# Nanobody substitutions against a bacterial head-tail adaptor protein

The nanobody covers exposed strands and a neighboring loop on a bacterial head-tail adaptor protein. All structures and binding effects described here are predicted by computation, not measured.

Target: MSAGGFRRRVDIYAQVRIDDGAGGYSEGWSLMDTRWGRLINLTARDRIEAMGRQLEVSARLRFRWRDDFPFPALLRIDGSYMLSVGPPVDIGDRRRYLEYDVRSIKEPVAILDPTPTATPQPTPTATE

Starting nanobody: QVQLQESGGGLVQAGGSLRVSCAASGRTSSIFLIAWFRQAPGKEREFLAAMLPGGSTYYGDSVRGRFTISRDYAKNSVDLQLDGLRPEDTAVYYCAALLEEVVSTRPEKYDYWGQGTQVTVSS

The two are predicted to dock like this:
């Protein structure tokens, strides 16, 4: 756990079904948790390899390992949204770090209205 | 078999505040979400807010910013804080439990209902 490496507050949303009122459902996003993460931008070489595999990935988001990370996931950093491209990966199968491949999105998303906040949330401390 | 019990209703002056609470008992592990509705005389039940698993919340458009849903862990309840009350907020306030894993504002999707608590806002 290095506070210097995991300095981004990342809002993590899980996909939910929303009743459309007509016997069907639409997809939306519900805030599941907010955690410290590390944003890792891909190099030009990494992007070329991803495009060669027909993957649209612009960055990676790394977190301390936990077994409760969702897929699909919507991830929000500093007002910007990213979508998970595949399920999160346990780096080296060591249960130390978990990583999402993500792509940036600019489209409006159907996000369930968050709780009105009267005071700032406490910053989580990485402990175990 | 889930039972829901509301409390905290009463008479309050316009501009005032009130907190209503919803206690659930029975097979509460089967509940996907708890929501608050209200019903004014002669009107249909109106969705106000929902508390989802993991602590997520969802609000109806008409009450966004005035009402706050929260979980009170000391009382093991789902509460609705009613601020900036107006006479038109006068209604019976109901909590309801939905078992299906879907977010819905339609009363007919909800499986269990409390008896309701009266909130009256005087001018």
């Amino acid at each position: 756990m290095s506070a210097g490496g995991f300095r981004r507050r990342v809002d993590i949303y899980a996909q939910v079904r929303i009743d459309d009122g007509a016997g069907g459902y639409s997809e939306g996003w519900s805030l599941m948790d907010t955690r410290w993460g590390r944003l890792i931008n891909l190099t030009a070489r990494d992007r070329i390899e991803a495009m060669g595999r027909q993957l649209e990935v612009s960055a990676r988001l790394r977190f301390r390992w936990r077994d409760d990370f969702p897929f699909p996931a919507l991830l929000r950093i500093d007002g910007s949204y990213m979508l998970s491209v595949g399920p999160p990966v346990d780096i080296g199968d060591r249960r130390r770090y978990l990583e999402y491949d993500v792509r940036s999105i600019k489209e409006p998303v159907a996000i369930l209205d968050p709780t009105p906040t009267a005071t700032p949330q406490p910053t989580p401390t990485a402990t175990e | 078999q889930v039972q829901l019990q509301e409390s905290g209703g009463g008479l309050v002056q316009a501009g005032g505040s009130l907190r209503v609470s919803c206690a659930a008992s029975g097979r509460t592990s089967s509940i996907f979400l708890i929501a608050w509705f209200r019903q004014a005389p002669g009107k249909e039940r109106e969705f106000l807010a929902a508390m989802l698993p993991g602590g997520s919340t969802y609000y109806g458009d008409s009450v966004r910013g005035r009402f706050t849903i929260s979980r009170d862990y000391a009382k093991n309840s789902v509460d609705l804080q009613l601020d900036g009350l107006r006479p038109e907020d006068t209604a019976v306030y109901y909590c309801a439990a939905l078992l299906e894993e879907v977010v819905s504002t339609r009363p007919e999707k909800y499986d269990y209902w409390g008896q309701g608590t009266q909130v009256t806002v005087s001018s």

Numbering is sequential along each chain, not an antibody scheme. The binder's CDR3 runs along target Arg17, Ile18 and Asp19, while CDR2 reaches target Ser30, Leu31 and the loop around Leu112. Each variant is built on the reference, the best design so far, and compared with it.

## Glu101 to Leu

Binder Glu101, in CDR3, only grazes target Arg17. With leucine here, the binder is predicted to outperform the starting design, and it becomes the reference.

Leu101 rests against target Val16 and forms a backbone hydrogen bond with Arg17. The binder shifts, bringing its Phe32 onto target Val16, Ser30 and Met32, while its Ser56 loses hydrogen bonds and its Tyr58 leaves target Leu112. Leucine probably suits this nonpolar patch better than a carboxylate does.

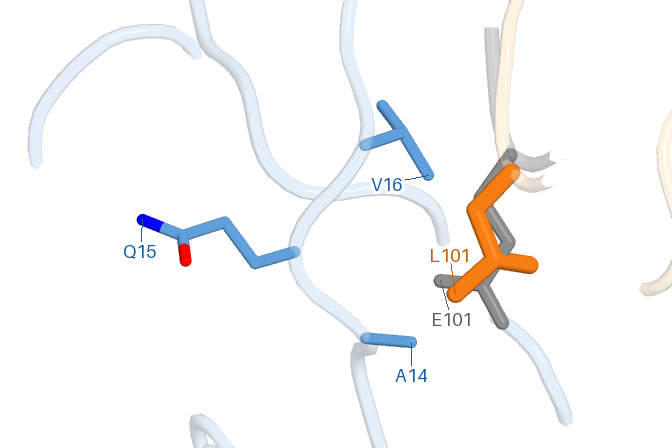
Glu101 to Leu near target Val16, with the old side chain gray, the new one orange and target residues blue. Dashes in these pictures mark polar contacts in a single prediction; the discussion ignores those that don't recur across predictions.

## Thr57 to Met

Binder Thr57, in CDR2, brushes target Pro114. With methionine in place, predicted binding is about the same, and the reference stays. Met57 only skims target Pro114, Thr115 and Pro116, apparently burying too little surface to matter.

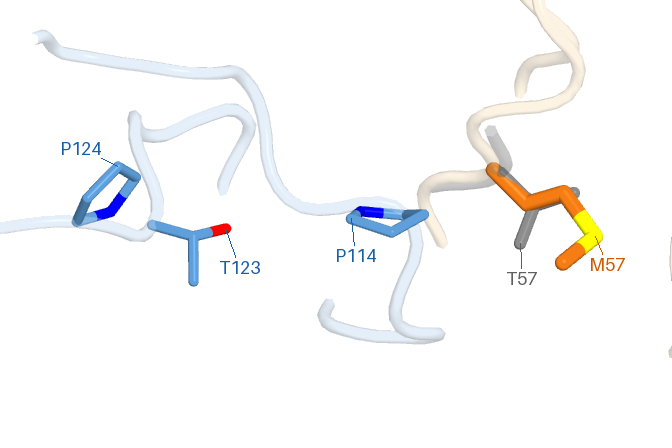
Thr57 to Met near target Pro114.

## Val103 to Asp

Binder Val103 pairs its backbone with target Arg17 and Asp19. The aspartate variant is modelled as a severely compromised binder, with no reliable placement. A negative charge beside target Ile18 and Asp19 may disrupt the pairing.

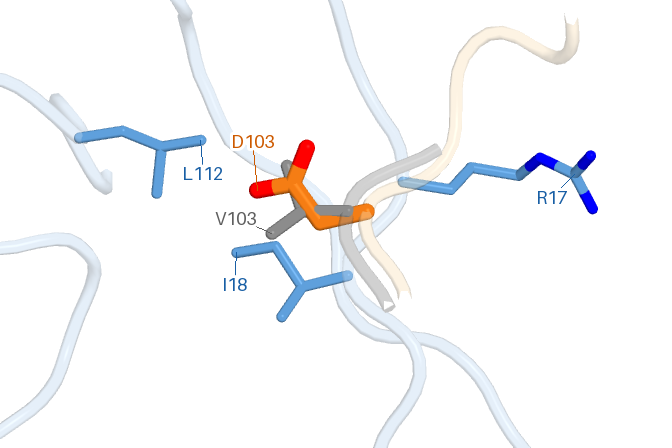
Val103 to Asp, overlaid on the reference pose, near target Arg17 and Ile18.

## Gly54 to Asp, Ser56 to Thr, Leu101 to Phe, Val103 to Ile

Binder Gly54 bonds to the backbone of target Leu31, binder Ser56 skims the loop, and binder Leu101 and Val103 pair with the Arg17 strand. The computed effect of replacing them is detrimental.

Phe101 reaches more of the target, including Ala14 and Pro70, and Ile103 keeps the pairing. However, Asp54 loses the backbone bond, and binder Val102 leaves target Tyr25. Such losses may outweigh the added packing.

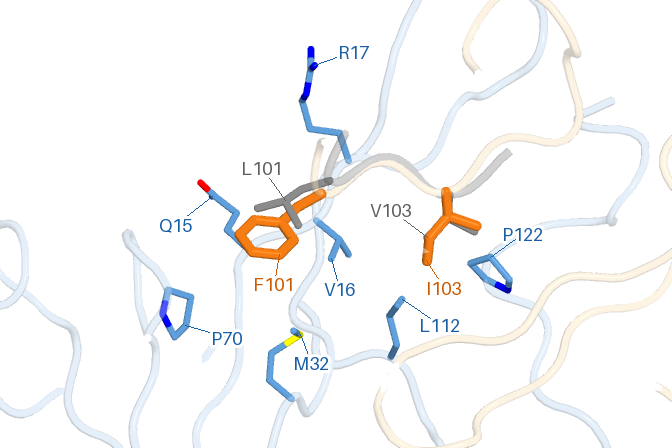
Leu101 to Phe and Val103 to Ile near target Val16 and Arg17.

## Gly54 to Glu, Gly55 to Pro

Binder Gly54 bonds to target Leu31, while binder Gly55 has no lasting contact. After both substitutions, the binder is expected to hold on more loosely than the reference. Glu54 trades its backbone bond for packing against target Leu31, Met32 and Asp33. Repulsion from Asp33 or proline's rigidity could be responsible.

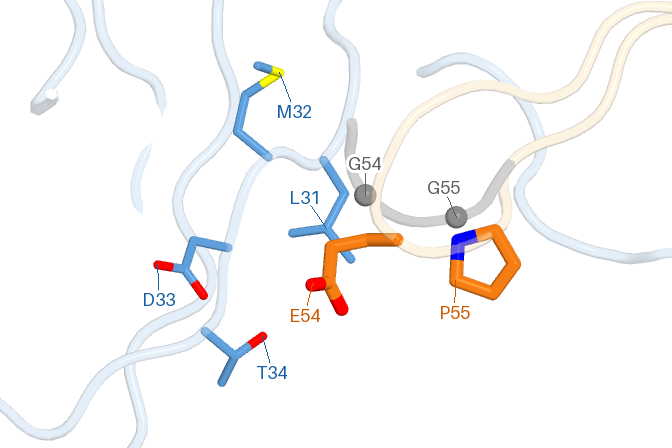
Gly54 to Glu and Gly55 to Pro near target Leu31 and Asp33.

## Leu101 to Met

Binder Leu101 sits against target Val16. With methionine, the binder is predicted to underperform the reference. The backbone bond survives, but the Val16 packing disappears, and binder Phe32 leaves target Ser30 and Met32. Leucine's branched shape seems to matter beyond its hydrophobicity.

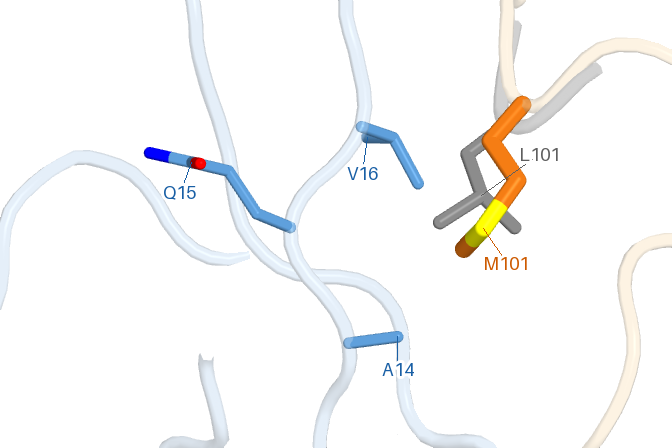
Leu101 to Met near target Gln15 and Val16.

## Phe32 to Met, Val103 to Arg, Ser104 to Val, Arg106 to Met

Binder Phe32 covers the nonpolar patch, while the other three engage target Asp19. With these substitutions, modelled binding is far weaker than for the reference, and no dependable pose emerges. Removing both polar side chains that hold Asp19 is one plausible cause.

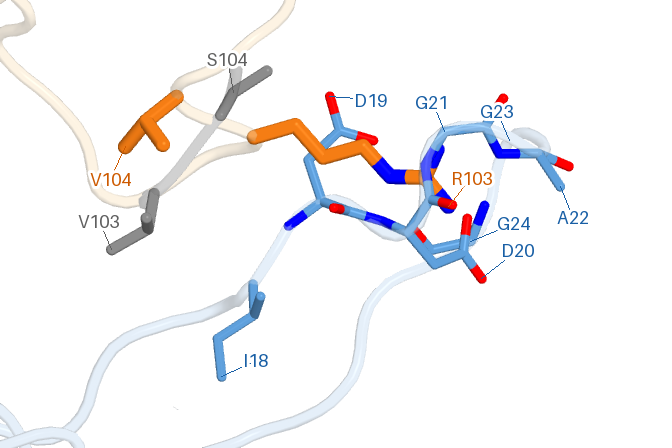
Val103 to Arg and Ser104 to Val, overlaid on the reference pose, near target Ile18 and Asp19.

## Phe32 to Tyr, Leu52 to Lys, Leu101 to Pro, Arg106 to Gln

Binder Phe32 and Leu101 share target Val16, binder Leu52 grazes target Ser30 and Leu112, and binder Arg106 forms a salt bridge with target Asp19. This variant is predicted to be badly compromised and cannot be placed reliably. Proline lacks the amide hydrogen used in strand pairing and glutamine lacks the charge, so either may contribute.

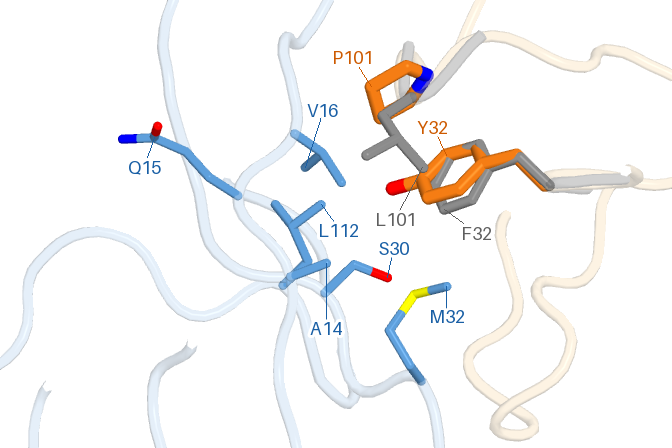
Leu101 to Pro and Phe32 to Tyr, overlaid on the reference pose, near target Val16 and Met32.

## Pro53 to Lys, Ser56 to Tyr, Val102 to Ile, Arg106 to Lys

On the binder, Pro53 touches target Met32, Ser56 skims the loop, Val102 meets target Arg17 and Tyr25, and Arg106 pairs with target Asp19. The predicted effect is favorable, and all four substitutions enter the reference.

Tyr56 lies against target Leu112, Asp113 and Pro124 and bonds to the Pro122 backbone. In the shifted pose, binder Gly55 and Thr57 gain hydrogen bonds to target Thr115. Lys106 keeps the salt bridge, while Lys53 makes little contact and Ile102 loses target Tyr25. A better grip on the loop is the likely gain, though no single substitution can be credited.

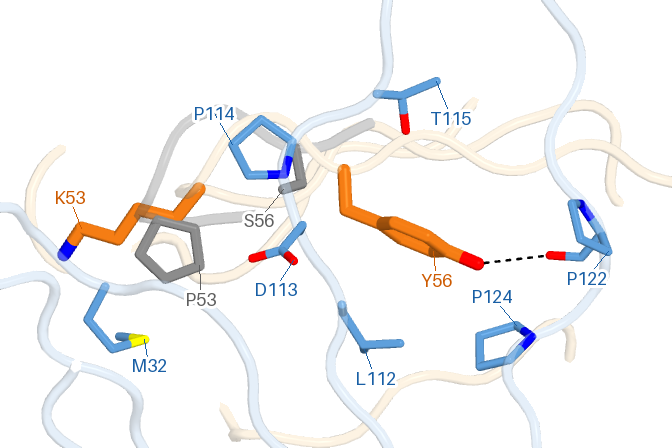
Ser56 to Tyr and Pro53 to Lys near target Met32, Leu112 and Asp113.

## Lys53 to Ala, Tyr59 to Ser, Leu101 to Lys, Ile102 to Phe

Binder Lys53 brushes target Leu31 and Met32, binder Tyr59 meets target Pro120, and binder Leu101 and Ile102 cover target Val16, Met32 and Arg17. Once altered, the binder is expected to hold on far more loosely than the reference. Its contacts are uncertain, but a charged Lys101 in the nonpolar patch is a likely liability.

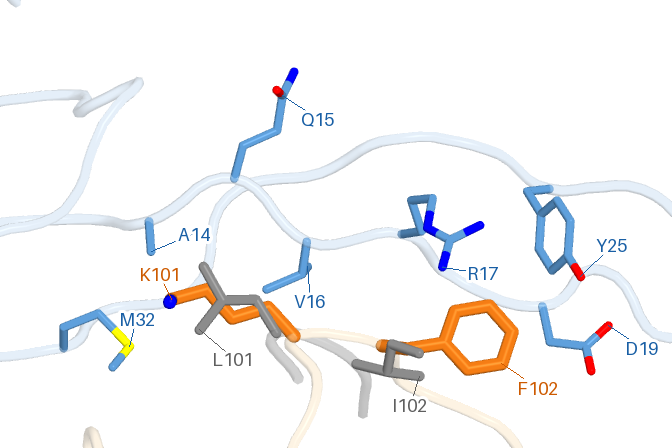
Leu101 to Lys and Ile102 to Phe near target Val16, Arg17 and Tyr25.

## Tyr56 to Gly, Leu101 to Thr

Binder Tyr56 grips the target loop, and binder Leu101 covers target Val16 and Met32. The variant is computed to fall far below the reference, without a trustworthy pose. Shrinking both side chains probably strips packing from two regions at once.

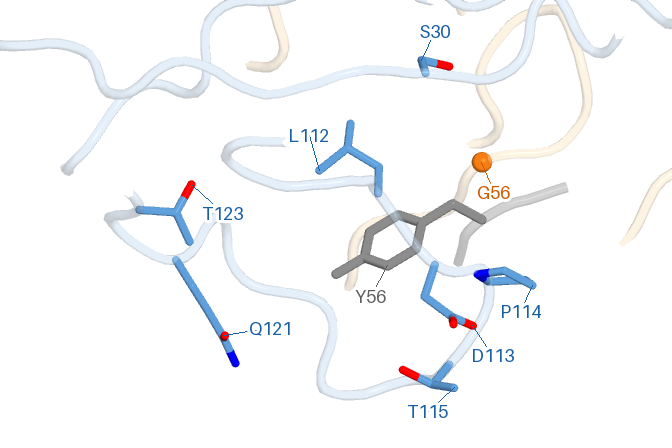
Tyr56 to Gly near target Leu112 and Asp113.

## Gly54 to Pro, Tyr58 to Phe

Binder Gly54 bonds to target Leu31, while binder Tyr58 hardly reaches target Pro124. With both replaced, predicted binding is much weaker than for the reference, and the placement is unresolved. Proline is the likelier cause, since it restricts the backbone and cannot donate a hydrogen bond.

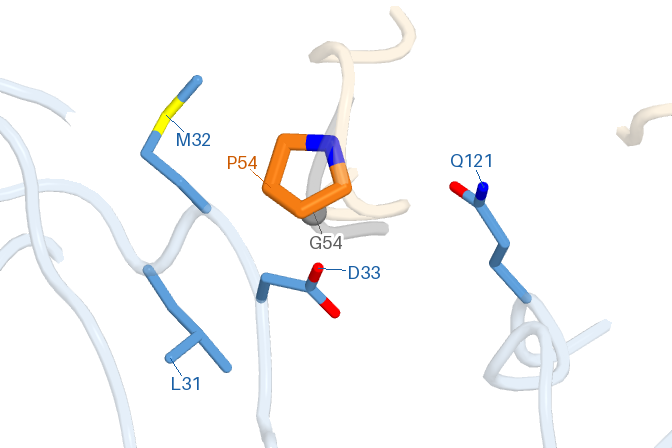
Gly54 to Pro near target Leu31 and Met32.

## Phe32 to Tyr, Gly54 to Lys, Tyr56 to Val, Ser104 to Gly

These binder residues engage, respectively, the target's nonpolar patch, Leu31, loop and Asp19. The variant is modelled as a greatly impaired binder with no clear pose. Several contacts may be disturbed together, so the cause stays open.

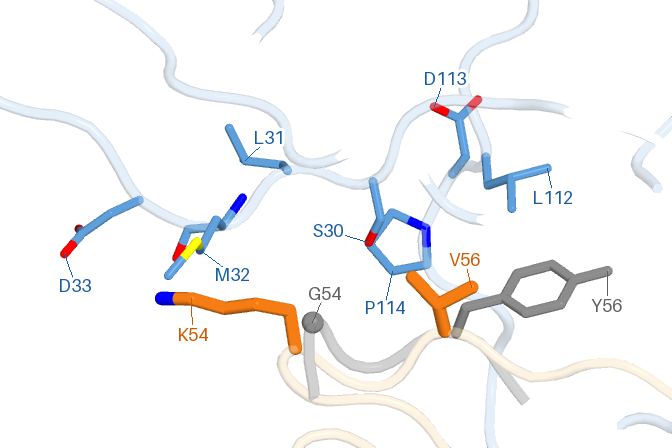
Tyr56 to Val and Gly54 to Lys near target Leu31 and Leu112.

## Tyr56 to Leu, Thr57 to Tyr, Val103 to Ile, Ser104 to Ala

Binder Tyr56 and Thr57 hold the target loop, while binder Val103 and Ser104 bond to target Asp19. The computed effect on binding is unfavorable.

Leu56 packs only against target Pro114, and Ile103 keeps its pairing. Hydrogen bonds to target Thr115 and Leu31 vanish, as does the serine's bond to Asp19. New contacts with target Gly21, Met32 and Pro120 apparently do not compensate.

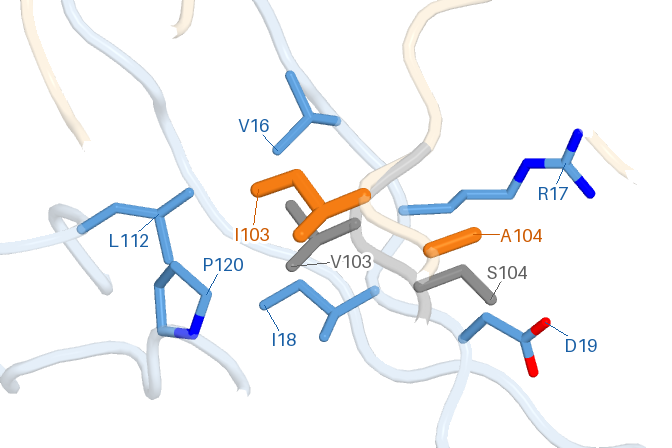
Val103 to Ile and Ser104 to Ala near target Ile18 and Asp19.

## Leu33 to Ala, Thr105 to Lys

Neither binder Leu33, in CDR1, nor Thr105, in CDR3, consistently touches the target. After both substitutions, the binder is predicted to hold on more tightly than the reference and replaces it. The new residues also lack steady contacts, although binder Ile102 now reaches target Tyr25. The contacts do not explain the gain, which may be indirect.

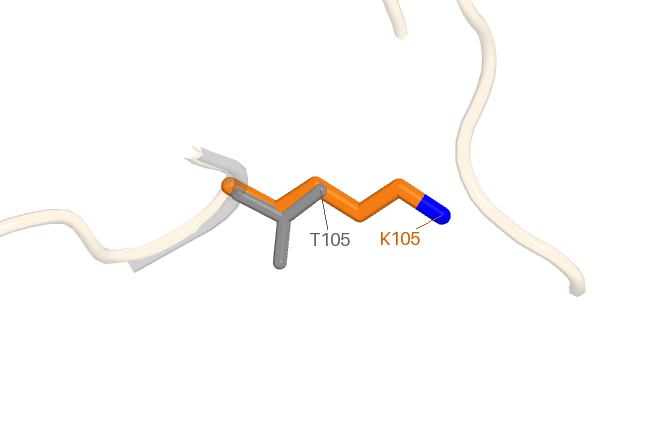
Thr105 to Lys, with no target residue close enough to draw.

## Lys53 to Arg, Tyr56 to Ile

Binder Lys53 grazes target Leu31 and Met32, while binder Tyr56 rests on target Leu112 and Asp113. The variant is predicted to perform far worse than the reference and has no credible pose. Losing the aromatic ring is a plausible cause, though arginine may contribute.

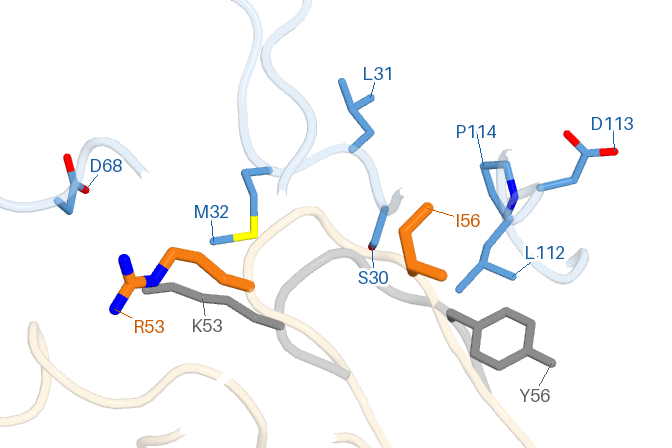
Tyr56 to Ile and Lys53 to Arg near target Met32, Leu112 and Asp113.

## The final design and what the target wants

The best design carries Leu33 to Ala, Pro53 to Lys, Ser56 to Tyr, Glu101 to Leu, Val102 to Ile, Thr105 to Lys and Arg106 to Lys. It is predicted to bind far better than the start, with moderate confidence in its interface.

Final nanobody: QVQLQESGGGLVQAGGSLRVSCAASGRTSSIFAIAWFRQAPGKEREFLAAMLKGGYTYYGDSVRGRFTISRDYAKNSVDLQLDGLRPEDTAVYYCAALLELIVSKKPEKYDYWGQGTQVTVSS

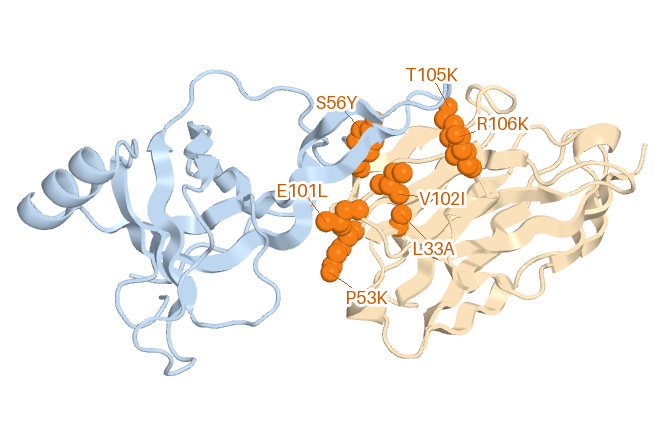
The final complex, with the target pale blue, the binder pale orange and substituted side chains as orange spheres.

The predictions favor a CDR3 that pairs its backbone with target Arg17 and Asp19, using branched nonpolar residues at binder positions 101 to 103. Binder Leu101 and Phe32 cover target Val16 and Met32. Around them, binder Glu100 complements target Arg17, while binder Ser104 and a positive residue at 106 hold target Asp19. In CDR2, the favored arrangement has Gly54 bonded to target Leu31, Gly55 and Thr57 bonded to target Thr115, and Tyr56 against target Leu112 and Asp113.

The clearest things to avoid in the binder are aspartate at 103 and methionine at 101, each tested alone. Combined substitutions also argue, less directly, against replacing Phe32, Gly54, Tyr56 or Ser104, removing the charge at 106, or putting proline or a polar residue at 101.